The surface covered by the binder, a nanobody, was a patch of loops and adjoining helix on a thiol-disulfide isomerase/thioredoxin from Flavobacteriaceae.

Target sequence: MMRYSFLIGIVFLMISCKKRVETQFSELALKETLVSIKGDTLQFNQVLKKYQGKKTLIDVWATWCGDCIKGMPKIVDLQKKYPNVNYLFISIDESLEDLQKGVKKYEVKGEHYLLPSKWEGDFSKFLDLSWIPRYLAIDEQGKILVFNEVDANAKEIQNALK

Starting nanobody sequence: QVKLEESGGGLVQAGGSLRLSCAASGRIFDSSSVGWFRQTPGKERELVAAIYMGSGYTHYADSVKGRFTISRDNAKSTVYLQMNSLKPEDTAVYYCAALDQMERTKYWGPGTQVTVSS

The predicted pose of the binder on its target:
């Protein structure tokens, strides 16, 4: 067992280690229910199928998330630099109405869906979602290139979207 | 720069309560989301509770919902974690962290031990 007096050093090691990485969405994550900005219900795999053939940046966010909003200028820069990439926003807001108001208020361009299960569904469990914003990048065939990022300017995101 | 310091940990019997404090030095406290994390031996650090900047939205891990409350006192640059109905499985080192939107949880405190005896 770790000793209490030694934990400070171990804390830094644990922060830098043991990130889970996935390259494929699980079947349960693919069947997760999403709601389009217009209110249509569909599964995550159906949303991915719409964008097949292009790279996709996934932004898991919410309108109440100040860190997400502060990050939006970086997303706008990516949209200018990589206009052929799909920008898929998956929101954990409490309601579709909240999402609709926030997309208008913050002028967030891209494809918008509500995730009604928020933190608890199969999609969020697959991601080990604990903090937002959360970015993923996927290739033209749906393979995950970047599983876990919180900075849209990360080198890994830039490399994936080229 | 931000420095974070946790306090309020200790030994408590099951069913008891503790209040953890996370004191921040520096000016980014009001503009930063703050999370409480915990780590048990042999496991990765897990989020316990978060309070997000701006909205004040709070989020809790399922294991602590209804028992723990996160709150913020901006005048004192302090975030609290009120822990009620404590269980032996809540035994862990508890850390507070501030989210920097340009980097992940950039600022961590040194941690405070919470031990819940049965």
């Amino acid at each position: 067992m770790m000793r209490y007096s030694f934990l400070i050093g171990i804390v830094f090691l644990m922060i830098s280690c043991k990130k889970r990485v996935e390259t494929q969405f699980s079947e349960l994550a693919l069947k997760e229910t999403l709601v389009s900005i217009k209110g249509d219900t569909l599964q995550f795999n159906q949303v991915l199928k719409k964008y097949q053939g292009k790279k996709t940046l996934i932004d898991v966010w919410a309108t109440w998330c100040g860190d997400c909003i502060k990050g939006m200028p970086k997303i706008v820069d990516l949209q200018k630099k990589y206009p052929n990439v799909n920008y898929l926003f998956i929101s954990i807001d409490e309601s579709l109405e909240d999402l609709q108001k926030g997309v208008k208020k913050y002028e967030v361009k891209g494809e918008h869906y509500l995730l009604p299960s928020k933190w608890e569904g199969d999609f969020s469990k697959f991601l080990d979602l604990s903090w937002i914003p959360r970015y993923l990048a996927i290739d033209e065939q749906g393979k995950i290139l970047v599983f876990n990022e919180v900075d849209a300017n990360a080198k890994e995101i830039q490399n994936a979207l080229k | 720069q931000v420095k974070l310091e946790e306090s309020g940990g200790g030994l408590v019997q099951a069913g008891g309560s503790l209040r953890l404090s996370c004191a921040a030095s520096g000016r980014i406290f009001d503009s930063s989301s703050v999370g409480w994390f915990r780590q048990t031996p042999g496991k990765e650090r897990e989020l316990v509770a978060a309070i997000y900047m701006g909205s004040g939205y709070t989020h809790y891990a399922d294991s602590v919902k209804g028992r723990f409350t996160i709150s913020r006192d901006n005048a004192k640059s302090t975030v609290y974690l009120q822990m009620n109905s404590l269980k032996p499985e809540d035994t862990a080192v508890y850390y507070c962290a501030a989210l920097d939107q340009m980097e992940r949880t950039k600022y961590w405190g040194p941690g405070t031990q919470v031990t819940v005896s049965s």

On the target, the loops presented Trp64, Trp119 and Trp131, while the helical part contributed the charged Asp67 and Lys70. Residues were numbered sequentially along each chain, not by an antibody scheme. All structures and binding effects were computed, not measured. Each trial was built on and compared with the template, the best design up to that point.

## Trial 1: L99F and Q101S

With L99F and Q101S in CDR3, the modelled interface deteriorated. Both original residues had packed against target Asp67, and Leu99 also against Trp131. The variant had no reliable pose, and the effects of enlarging one side chain and shortening the other could not be separated.

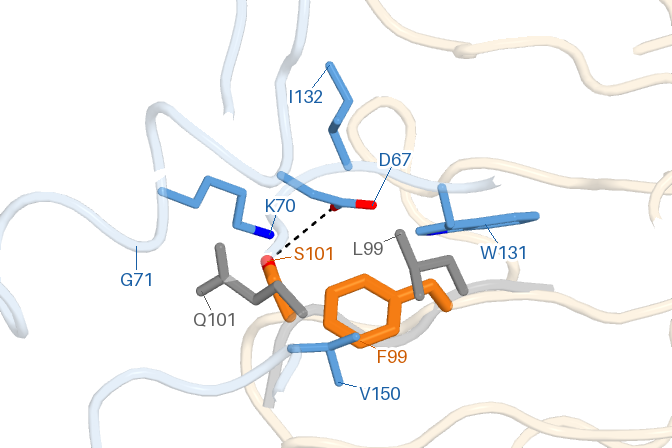
L99F and Q101S near target Asp67, Lys70 and Trp131, with old side chains gray, new ones orange and target residues blue. The close-ups each come from a single predicted structure, whose polar contacts are dashed; the discussion ignores those that don't recur across predictions.

## Trial 2: Y52N and H59Q

The CDR2 edits Y52N and H59Q made the modelled interface deteriorate sharply. Tyr52 had rested against target Trp64, Cys65 and Ile132 and hydrogen-bonded to the Ile132 backbone, while His59 had packed against Trp119. Replacing both rings with amides plausibly removed useful packing, and no dependable pose emerged.

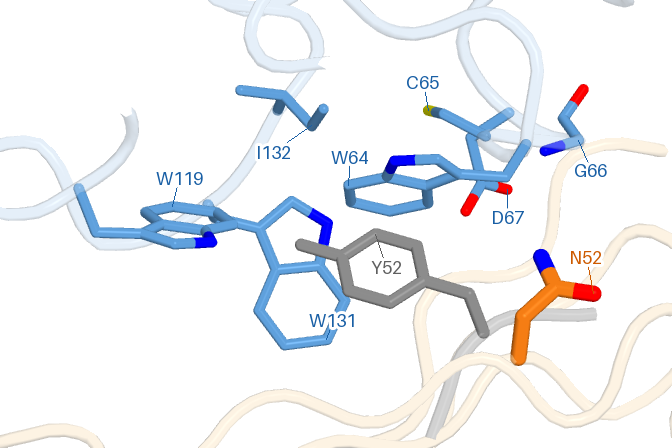
Y52N laid onto the earlier pose, with target Trp64, Cys65 and Ile132.

## Trial 3: H59M

H59M alone caused a large deterioration of the modelled interface. The variant could not be placed with confidence. Flexible, nonpolar methionine may have been a poor substitute for the compact, polar ring that had lain against target Trp119.

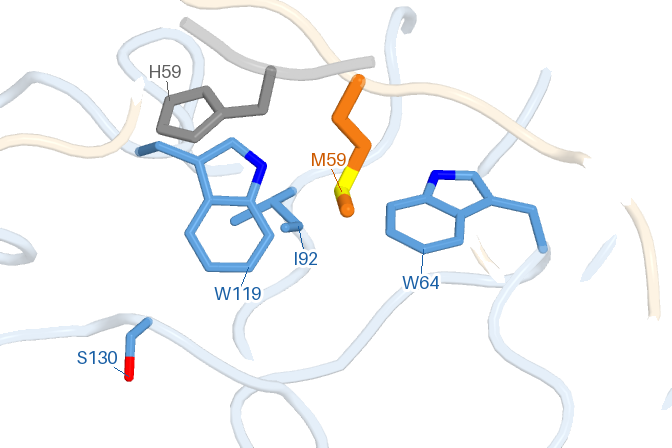
H59M with target Trp119 and Ser130.

## Trial 4: K106F

After K106F in CDR3, the modelled interface improved greatly. Lys106 had made no stable contact, whereas Phe106 packed against target Trp131, and the pose shifted. An aromatic ring probably covered the tryptophan's broad face better than a mobile, charged chain. This design became the template.

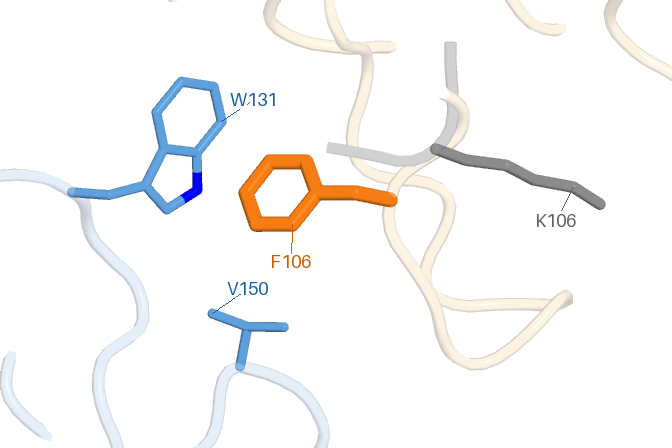
K106F with target Trp131 and Val150.

## Trial 5: S33A

The modelled interface deteriorated markedly with S33A in CDR1. Ser33 had hydrogen-bonded to target Asp67 and packed against Trp131. Alanine lacks only the hydroxyl, so the absence of a reliable pose suggested that this small polar group mattered.

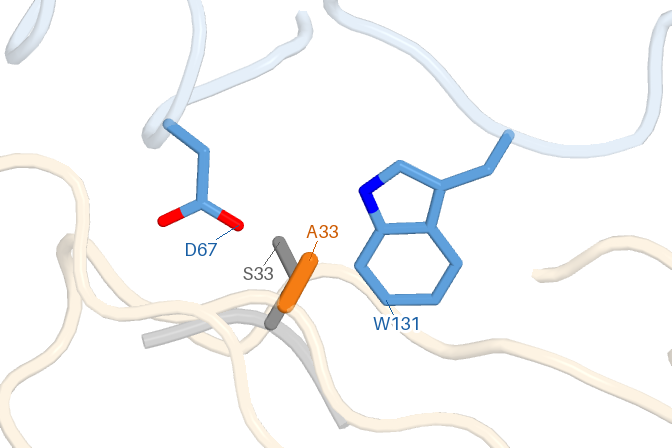
S33A laid onto the earlier pose, with target Asp67 and Trp131.

## Trial 6: Y52F

Y52F in CDR2 led to a steep deterioration of the modelled interface, and no convincing pose was found. Phenylalanine kept the ring that had packed against target Trp64, Cys65 and Ile132, but had no hydroxyl to offer the Ile132 backbone. As with Y52N, only part of tyrosine's chemistry remained, suggesting that the site needed both the ring and a polar tip.

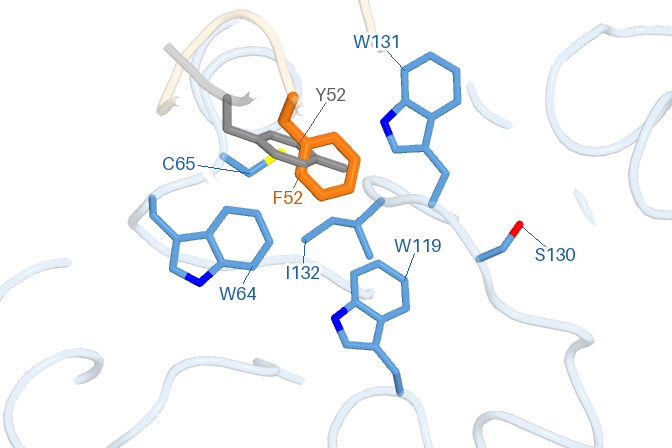
Y52F with target Trp64, Cys65 and Ile132.

## Trial 7: L99I

When L99I was introduced in CDR3, the modelled interface deteriorated substantially. Leu99 had been packing against target Asp67, Trp131 and Val150. Isoleucine has the same size but branches closer to the backbone, which may have fitted this space badly; the pose was too uncertain to tell.

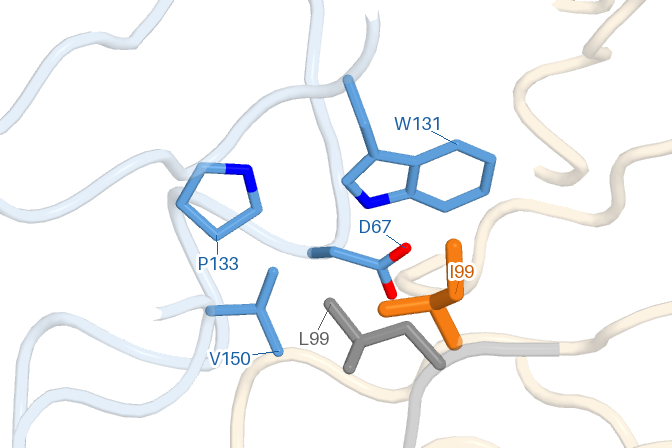
L99I laid onto the earlier pose, with target Asp67, Trp131 and Val150.

## Trial 8: F106L

A large deterioration of the modelled interface followed F106L in CDR3. The phenylalanine had packed against target Trp131, and the leucine variant had no trustworthy pose. Since both leucine and lysine fared worse, the flat ring, beyond hydrophobicity alone, appeared to matter.

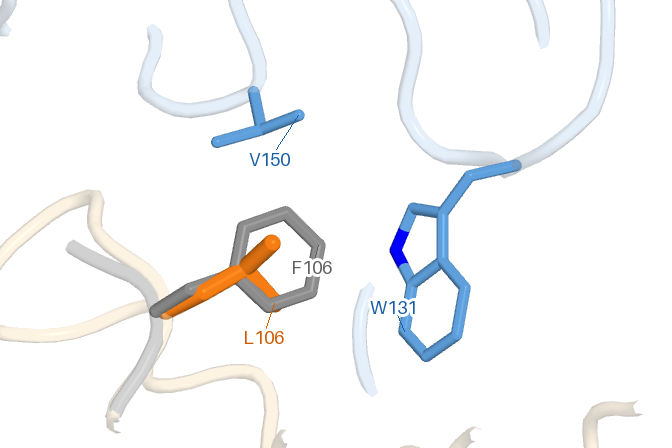
F106L laid onto the earlier pose, with target Trp131 and Val150.

## Trial 9: G35Y and S55R

With G35Y in CDR1 and S55R in CDR2, the modelled interface deteriorated severely. Gly35 had only grazed target Trp131, while Ser55 had packed against Trp64 and hydrogen-bonded to its backbone. Either bulky replacement could have crowded its site, but the pose was unresolved and neither edit was tested alone.

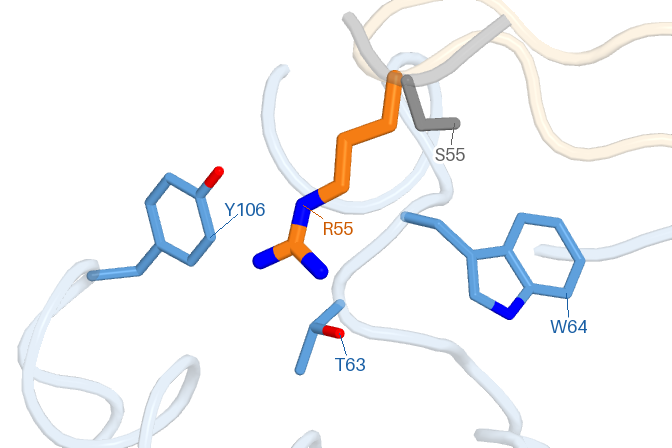
S55R with target Thr63, Trp64 and Tyr106.

## Trial 10: R104H

R104H in CDR3 improved the modelled interface. Arg104, which formed a salt bridge with target Glu149 in the starting design, only packed against Asp151 in the template. His104 kept that contact, added a hydrogen bond to Asp151 and packed against Asn153. The shorter ring seemed better placed for this polar loop, and the edit was carried forward.

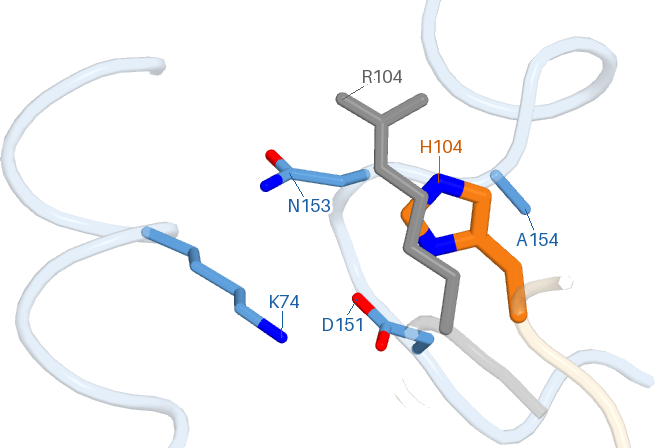
R104H with target Asp151 and Asn153.

## Trial 11: Y57R

Under Y57R in CDR2, the modelled interface deteriorated considerably. Tyr57 had packed against target Trp64 and Trp119 and hydrogen-bonded to the latter. Arginine can also lie against tryptophan, but it yielded no reliable pose, perhaps because a rigid ring spanned the two residues better.

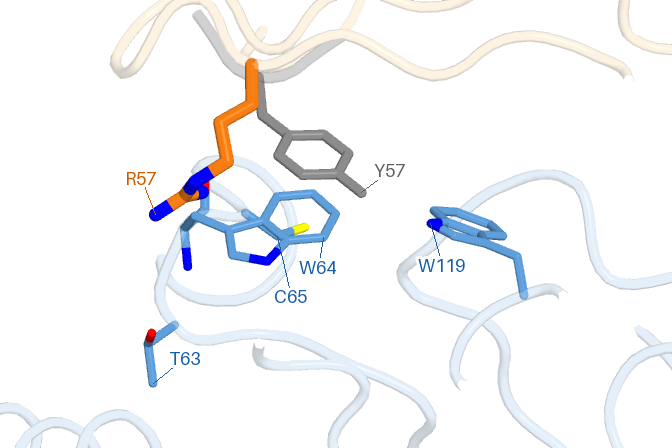
Y57R laid onto the earlier pose, with target Trp64 and Trp119.

## Trial 12: L99R and T105G

Combining L99R and T105G in CDR3 improved the modelled interface. Leu99 had by then been packing against target Asp67 and Val150. Arg99 kept both contacts, reached Trp131 and hydrogen-bonded to the Val150 backbone, although it lay near the like charge of target Lys74. Thr105 had lacked a stable contact, and Gly105 just brushed Val150. Binder Tyr52 also gained packing against Trp131.

Arginine's slender chain and polar tip may have suited this mixed site, and glycine may have let the loop adjust, but neither edit was isolated. Both entered the template.

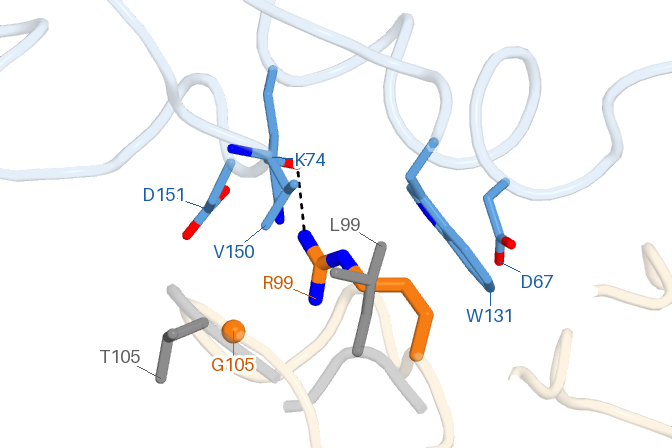
L99R and T105G with target Asp67, Lys74, Trp131 and Val150.

## Trial 13: Y52F and Y57D

The modelled interface deteriorated heavily after Y52F and Y57D in CDR2. The pose shifted, and Phe52 packed against target Trp119 in place of Trp64, Cys65, Trp131 and Ile132, without the backbone hydrogen bond. Asp57 made no lasting contact where tyrosine had engaged Trp64 and Trp119. Binder Ser33 and Arg99 also lost their interactions with target Asp67, and binder Met53 left Lys70. These wider losses suggested that the tyrosines had helped orient the whole nanobody.

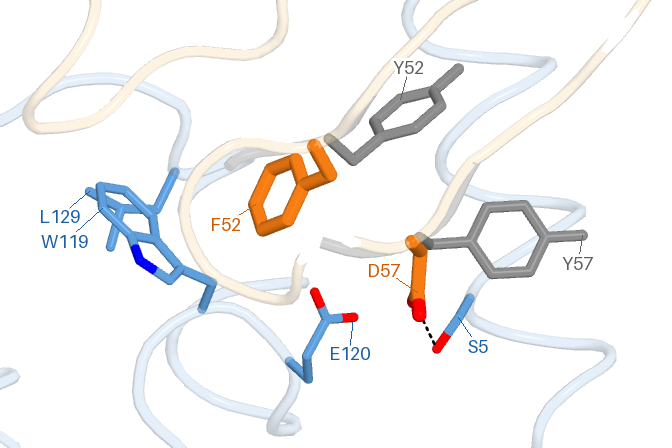
Y52F and Y57D with target Trp119, Glu120 and Leu129, the old binder laid onto the new pose.

## Trial 14: H59F

H59F in CDR2 produced a pronounced deterioration of the modelled interface. Phe59 kept histidine's packing against target Trp119 and added Ser130. Elsewhere, binder Phe37 gained contact with Trp131, and Arg99 formed a salt bridge with Asp67. However, Ser33 lost its hydrogen bond to Asp67, Tyr52 its contact with Trp131, and Met53 its contact with Gly66. Those losses apparently outweighed the gains. Together with H59M, this suggested that nonpolar side chains suited the position less well than histidine.

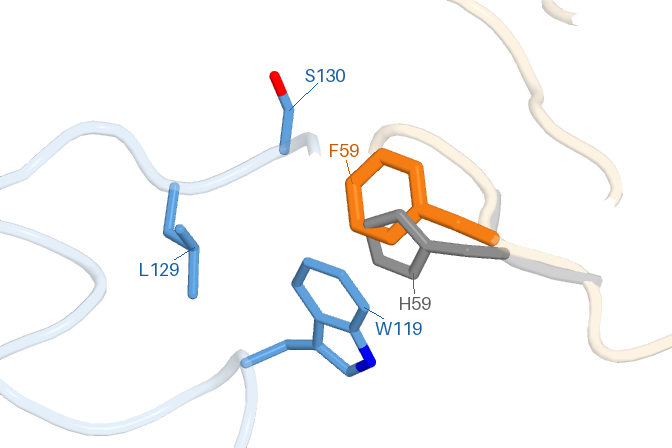
H59F with target Trp119, Leu129 and Ser130.

## Trial 15: S33R

With S33R in CDR1, the modelled interface deteriorated strongly. Arginine might in principle have paired with target Asp67, serine's hydrogen-bond partner, but no credible pose was obtained. The space beside Trp131 was probably too tight. Taken with S33A, this pointed to a need for both small size and a hydroxyl.

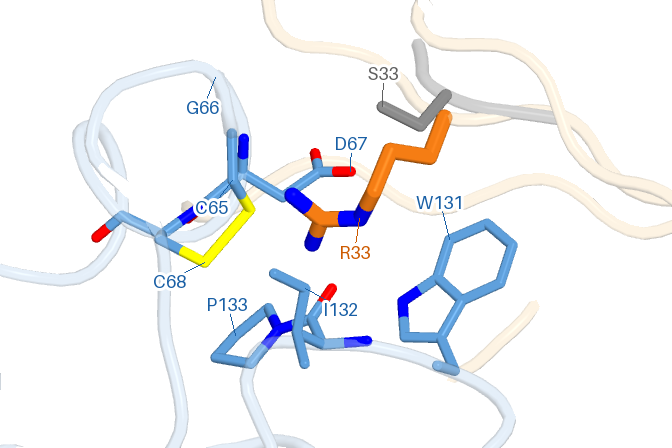
S33R laid onto the earlier pose, with target Asp67 and Trp131.

## The resulting design

The best design came from trial 12 and carried L99R, R104H, T105G and K106F. Its modelled interface was confidently predicted and greatly improved over the start.

Final sequence: QVKLEESGGGLVQAGGSLRLSCAASGRIFDSSSVGWFRQTPGKERELVAAIYMGSGYTHYADSVKGRFTISRDNAKSTVYLQMNSLKPEDTAVYYCAARDQMEHGFYWGPGTQVTVSS

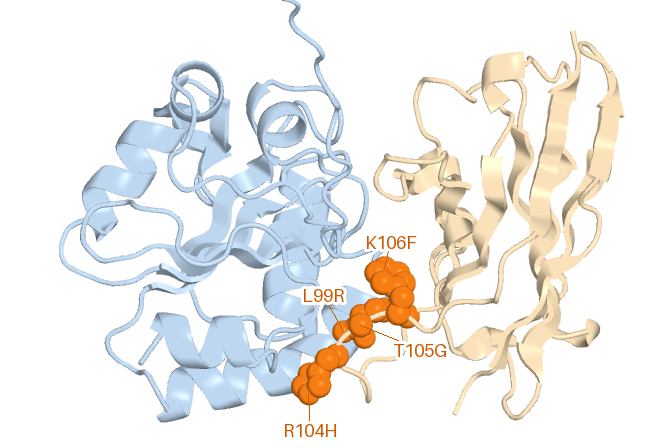
The final complex, with the target pale blue, the binder pale orange and side chains that differ from the start as orange spheres.

The predictions favored a binder that surrounded target Trp131, with an aromatic ring at binder position 106 and a small hydroxyl side chain at 33 that also bonded to target Asp67. In CDR2, they favored Tyr52 for packing and for its bond to the target's Ile132 backbone, Tyr57 against target Trp64 and Trp119, and His59 against Trp119. In CDR3, they favored histidine at 104 beside target Asp151 and Asn153, and Arg99 together with Gly105 near target Val150.

The predictions argued against removing the hydroxyls at binder positions 33 and 52, adding bulk at 33, or placing a charge at 57. Methionine or phenylalanine at 59, isoleucine at 99 and leucine at 106 were also disfavored, as was enlarging 35 and 55 together. On this surface, even conservative edits were predicted to be costly when they removed a ring or a well-placed hydrogen bond.